Reshaping a minibinder for an MmcQ/YjbR family protein

The target was a predicted DNA-binding protein of the MmcQ/YjbR family from Chitinophaga costaii, or possibly one domain of it.

Target sequence: MLSKNNSYEPITLTEKGRVFPPGFFMPTTHPRLPPLAIPLLQNRAPCRTLPAMNIEAFQQYCSSLKGVTEEFPFGENTLVYKVAGKMFVLTDIDTFESINLKADPEEVIERQERYSSVTPGYHMNKKYWITVETNGDVPNKILQEWIKQSYDLVVSKLPRKDREQL

The starting design was an 80-residue minibinder: DLAALLAMSPEARRRALLKRRIMGRPYADYLLNGKPPAAAPQGAKPPKSFKDPSNNPAYRQYMRAYMGDDYNPEDDEAQQ

Here is the predicted structure of the unmutated complex.
């Protein structure tokens, strides 16, 4: 079993180039650009993808989940979201360059292997926590799904009493 | 204050205003919806920063108390 042995990939996988072109700044093929959006001059926006997740979108999404609370338990900079008293995602609100979130151990390994923007959770239990750059190679939609999965993982481990109060 | 906010770049100002709204929300929720404010004291002083890796025993005590199993210090193989 290749299992929990993260010594396998630690260093070599991380040099993928933290500075790649901003999402392939390609001036073509924007089929998804909403027709109403500033049409002409900005029709050459980079790629059809949504912009990187910003702090406002992050806050709005996290707050939309049931039973979620927000706090700054580690000074004024670190915004932590909890469900039933358990953390599921956190970030530095002043910079918003990365977020820390939880995943099953297998996903923790797979995400670090697949995406150069994913590293072990700084200061956290690295079996379950990863740090993900907000403007790296993880698409915004995938990052949002990972936030939801982190929330679901925490909820799945709550005592029945707490889970029923959500 | 207002003067400090106006001195910020627009982007920094947006983050600061959002931060202030979040920090004030527990009391507003309590007043309007009966939702209790967060934080009971956890026994140790909260740290100044999450990313301050000082070898401060008070920092580690707080992190263990607050984060529980999630804190497991940077052991590369730490598990629950």

The target's site ran from a helix bearing Ile55, Glu56 and Gln59, across several strands and a loop containing Phe72 and Phe74, to a loop spanning Gly121 to Lys126. The binder met it mainly with its second and third helices and nearby loops. All structures and binding outcomes here were computed, and none was measured.

The first variant combined F50S, D70V and D76N, and predicted binding was greatly diminished. The binder's loop residue Phe50 had rested against the target's Phe74, Leu90 and Met124. Binder Asp70, in another loop, had formed a salt bridge with target Lys102 and a hydrogen bond with Trp129, while Asp76 in the fourth helix had no lasting partner. The variant could not be placed reliably on the target. Losing the ring or the charge could have been responsible, but the changes were not separated.

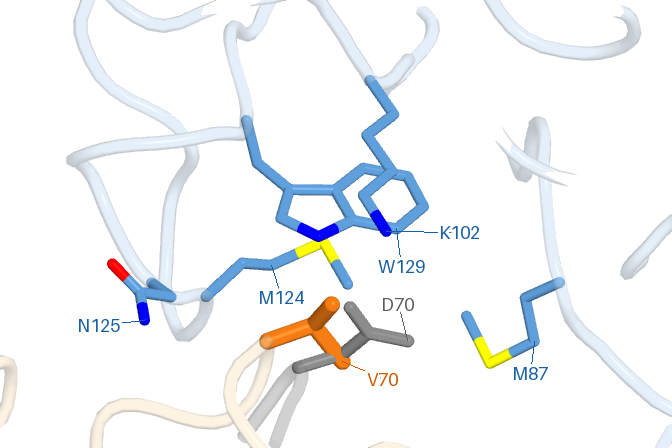
D70V near the target's Lys102, Asn125 and Trp129, with the old side chain gray, the new one orange and target residues blue. Dashes in these pictures mark polar contacts in a single prediction; the discussion ignores those that don't recur across predictions.

For the P26L variant, predicted binding improved greatly over the starting design. Proline at this second-helix position had made no regular contact, whereas leucine reached the target's Phe72. A greasy side chain suits an aromatic ring, and removing proline may also have steadied the helix. This became the best design so far.

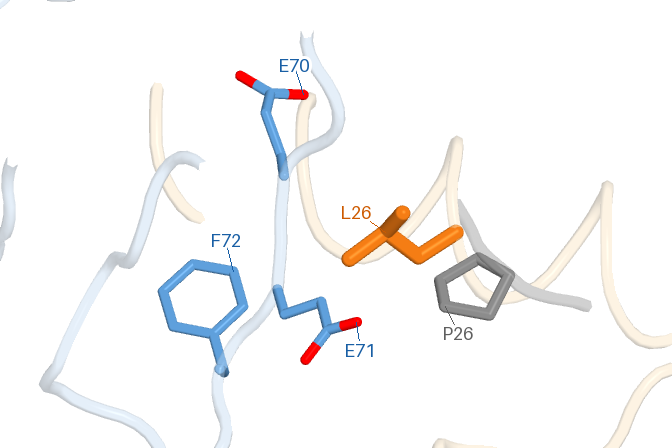
P26L near the target's Glu70, Glu71 and Phe72.

With R21A in place, the target was predicted to be engaged about as well as by the best design so far. Neither arginine nor alanine at this second-helix position kept contact with the target, so there was apparently little to lose. The change was not kept.

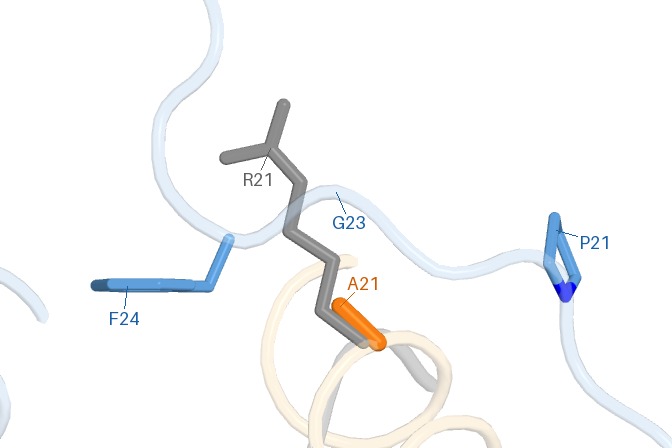
R21A with the target's Pro21, Gly23 and Phe24.

Next Y66W was examined, and modelled binding was diminished by it. The binder's Tyr66, in the third helix, had hydrogen bonded to the target's Glu71 and Lys82 while lying against Pro73, Phe74 and Met87. Tryptophan still touched Pro73, Phe74 and Lys82, but the hydrogen bonds and the Met87 contact disappeared and the binder shifted. Tyrosine probably fit better because it offered a ring to the nonpolar residues and a hydroxyl to the charged ones.

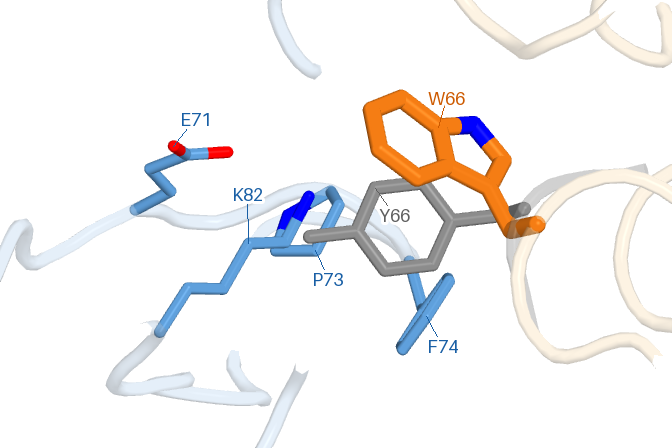
Y66W among the target's Glu71, Pro73, Phe74 and Lys82.

For the variant carrying A4E, L26P and N56D, computed binding deteriorated sharply. Binder positions 4, in the first helix, and 56, in a loop, stayed clear of the target before and after. Restoring proline at 26 removed the contact with target Phe72 and reversed the earlier gain, making it the likeliest cause.

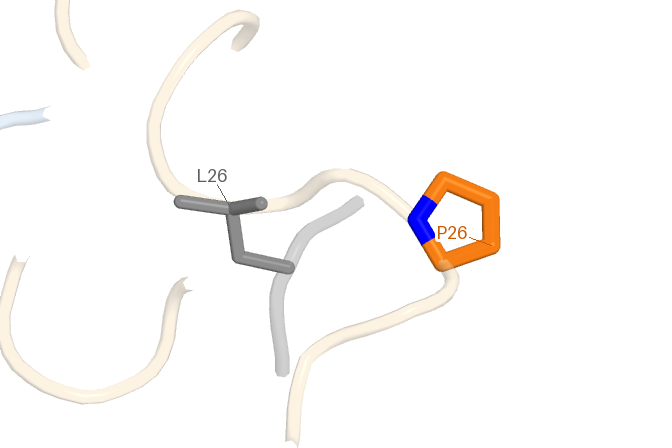
L26P, with no target residue close enough to be drawn.

With R25F, K48Y and F50D in place, the target was predicted to be engaged far worse than by the best design so far. In the second helix, binder Arg25 gave up its salt bridge to target Glu70, and phenylalanine found no partner. In the loop, Lys48 had only grazed the target and tyrosine made no lasting contact, while Asp50 lost everything Phe50 had held. Neighboring binder residues Pro47 and Lys51 also let go. A small charged group seemed ill suited to the largely nonpolar patch around target Phe74 and Leu90, though the lost salt bridge may have mattered too.

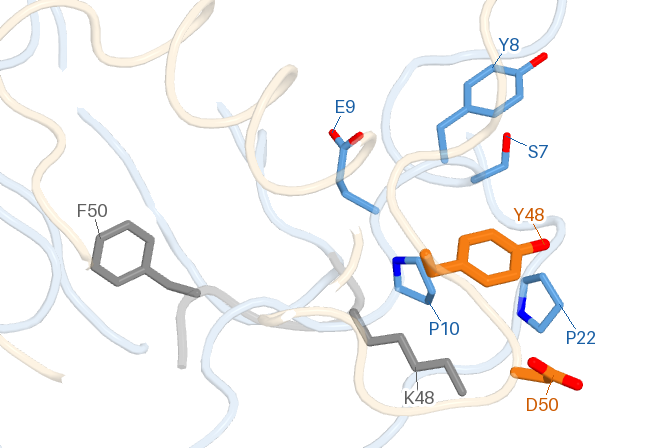
F50D and K48Y with the target's Ser7, Tyr8, Glu9, Pro10 and Pro22.

When R21M was examined, predicted binding was essentially unaffected. The binder shifted, but methionine, like arginine and alanine, found no regular partner on the target. Arg21 stayed.

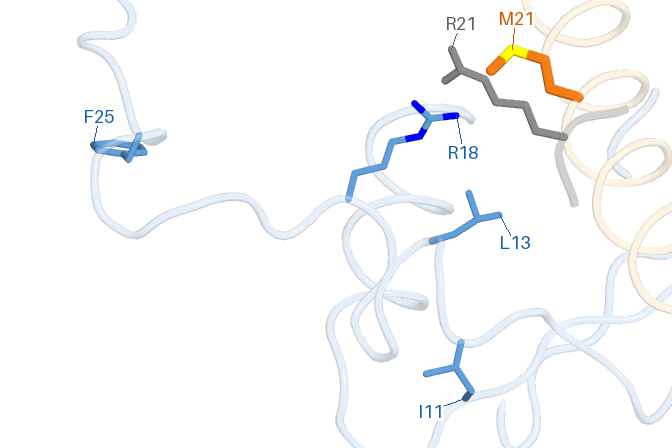
R21M with the target's Ile11, Leu13, Arg18 and Phe25.

For the variant with K19V, R21V and D69S, modelled binding deteriorated severely. Binder Lys19, in the second helix, had formed a salt bridge with target Asp94 and a hydrogen bond to the Glu76 backbone, while touching Ile93. Valine kept only the Ile93 contact. Binder position 21 remained unengaged, and in the loop after the third helix, Ser69 merely brushed target Asn125, to which the Asp69 backbone had hydrogen bonded. Losing lysine's reach and charge was a plausible cause, although valines also tend to destabilize helices.

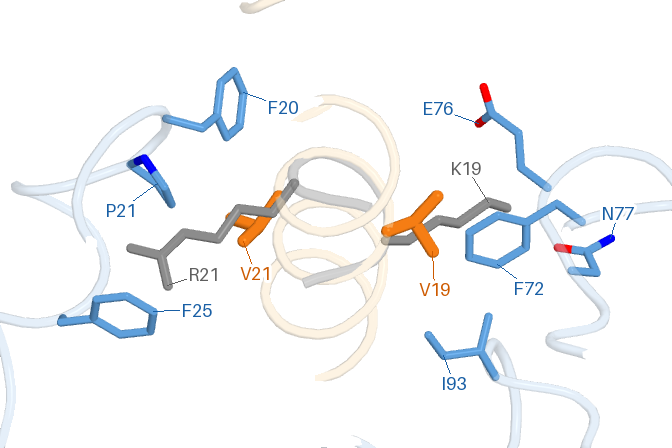
K19V and R21V with target residues including Phe72, Glu76, Asn77 and Ile93.

With A40L, D52E and Y62V in place, the target was predicted to be engaged better than by the best design so far. In the binder's long loop, Leu40 reached target Phe74 and Gly75, which alanine had not, and Glu52 gained a backbone hydrogen bond to target His123 where aspartate had made only slight contact. In the third helix, Val62 gave up tyrosine's hydrogen bond to the target's Pro73 backbone but still touched Phe74. The binder resettled, its Pro47 leaving the target and its Tyr59 bonding to the Phe74 backbone. Fresh nonpolar contact with that ring may have helped, but no change was tested alone. All three were carried forward.

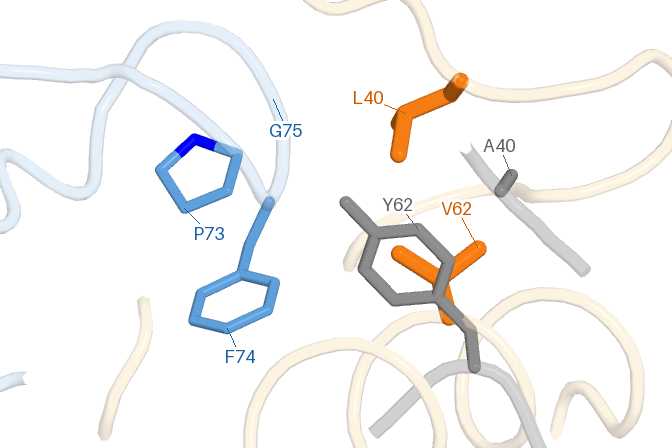
Y62V and A40L beside the target's Pro73, Phe74 and Gly75.

The combination of L40Q, K48A and D75E was then examined, and it diminished predicted binding. Binder Gln40 traded leucine's contacts with target Phe74 and Gly75 for a hydrogen bond to the Pro73 backbone. Ala48 kept lysine's backbone hydrogen bond to target Asn77, which needs no particular side chain. In the fourth helix, binder Asp75 had touched target Tyr122, bonded to the His123 backbone and formed a salt bridge with Lys126, but the longer glutamate only skimmed Lys126. Either the lost nonpolar cover or the displaced charge could explain the decline.

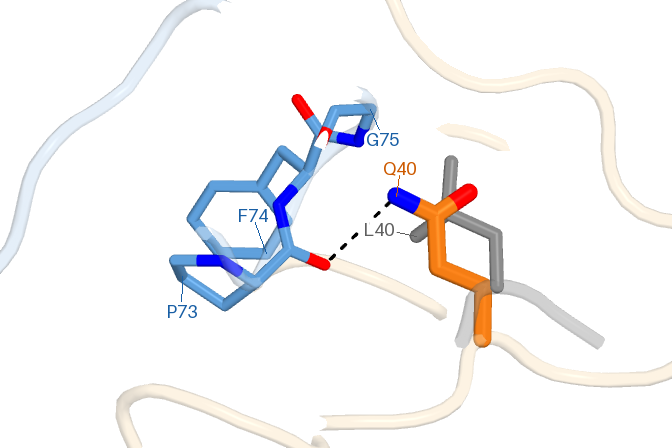
L40Q beside the target's Pro73, Phe74 and Gly75.

For the R64K variant, computed binding persisted nearly unchanged. This third-helix position kept its positive charge and engaged the target with neither side chain. The change was set aside.

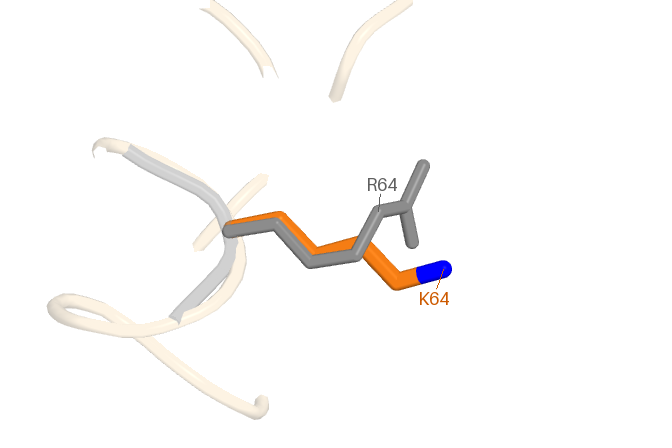
R64K, with no target residue near enough to appear.

With M67Y in place, the target was predicted to be engaged much worse than by the best design so far. Binder Met67, in the third helix, had nestled among target Phe74, Met87 and Met124. Tyrosine gained a hydrogen bond to target Lys82 but lost Met124, and the binder shifted, its Leu40 leaving target Phe74 and Gly75. The rigid ring probably fit poorly in a space that flexible methionine could follow.

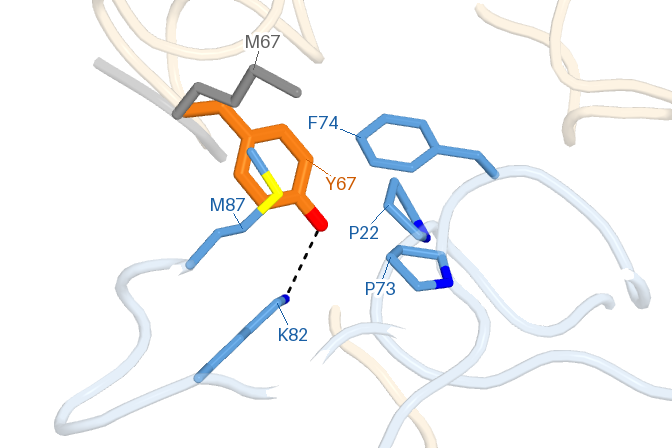
M67Y with target residues including Phe74, Lys82 and Met87.

A4E was next examined alone, and modelled binding was about the same. This first-helix position again stayed off the target, suggesting that it had contributed little to the earlier drop with L26P. Ala4 was retained.

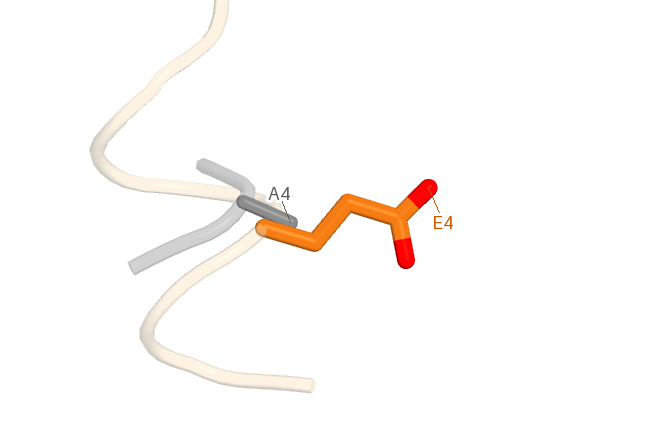
A4E, with no target residue within drawing range.

For the E74N variant, predicted binding held roughly level. Binder Glu74, in the fourth helix, had only a glancing contact with target Lys126, and asparagine had no lasting one. That charge pair was apparently dispensable, and the change was not adopted.

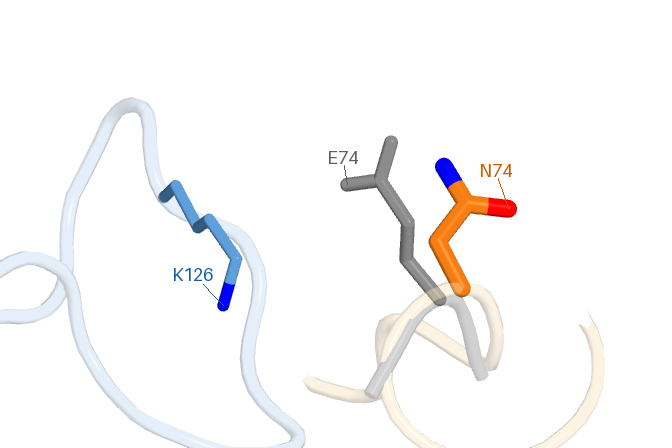
E74N with the target's Lys126.

With N56D, A65E and N72T in place, the target was predicted to be engaged better than by the best design so far. Binder positions 56, in a loop, and 65, in the third helix, remained out of contact. Thr72, in the loop before the fourth helix, kept asparagine's backbone hydrogen bond to target His123 and its contact with Met124, and now also leaned against His123. Binder Ala38 reached target Glu71, while hydrogen bonds from binder Phe50 and Tyr59 were lost. A snugger fit at 72 may have helped, but the contacts did not clearly explain the gain. All three changes were kept.

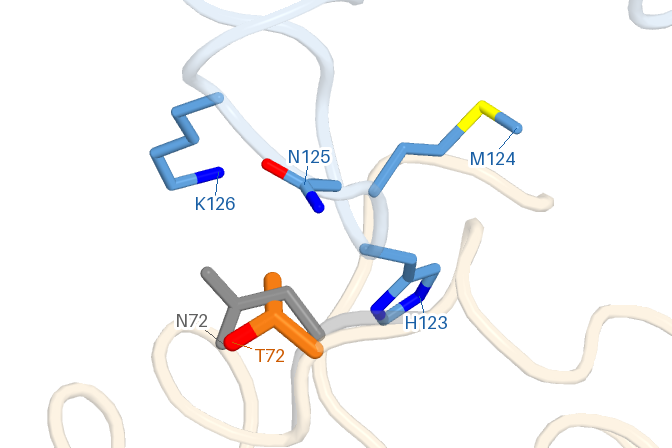
N72T beside the target's His123, Met124, Asn125 and Lys126.

That variant was the best overall, carrying P26L, A40L, D52E, N56D, Y62V, A65E and N72T. It was predicted to bind far better than the starting design, with a confidently modelled interface.

Final sequence: DLAALLAMSPEARRRALLKRRIMGRLYADYLLNGKPPAALPQGAKPPKSFKEPSNDPAYRQVMREYMGDDYTPEDDEAQQ

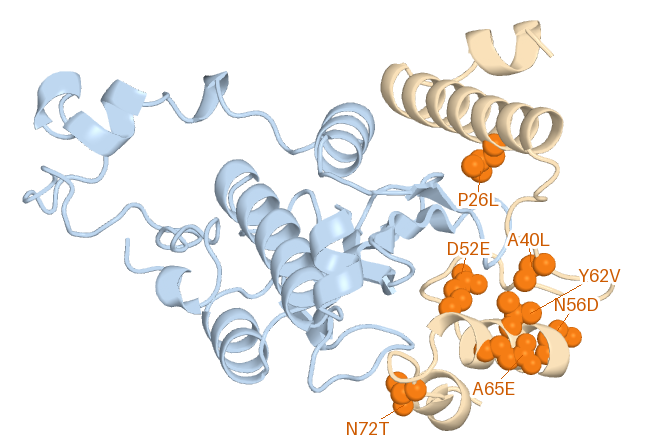
The final complex, with the target pale blue, the binder pale orange and side chains that differ from the start as orange spheres.

For this target, the predictions favored nonpolar cover for its Phe72 and Phe74. The clearest single-change evidence supported binder Leu26 against the first ring, and Tyr66, with its hydroxyl, and flexible Met67 against the second. Combined changes gave less certain support to binder Leu40 and an aromatic Phe50, and to opposite charges of suitable reach: binder Lys19, Arg25, Asp70 and Asp75 facing target Asp94, Glu70, Lys102 and Lys126, respectively. The better designs also made backbone hydrogen bonds with the target's His123 loop. The predictions disfavored proline at binder position 26, tryptophan at 66, tyrosine at 67 and, more tentatively, small polar residues at 50, while the single changes tried at 4, 21, 64 and 74 made little difference.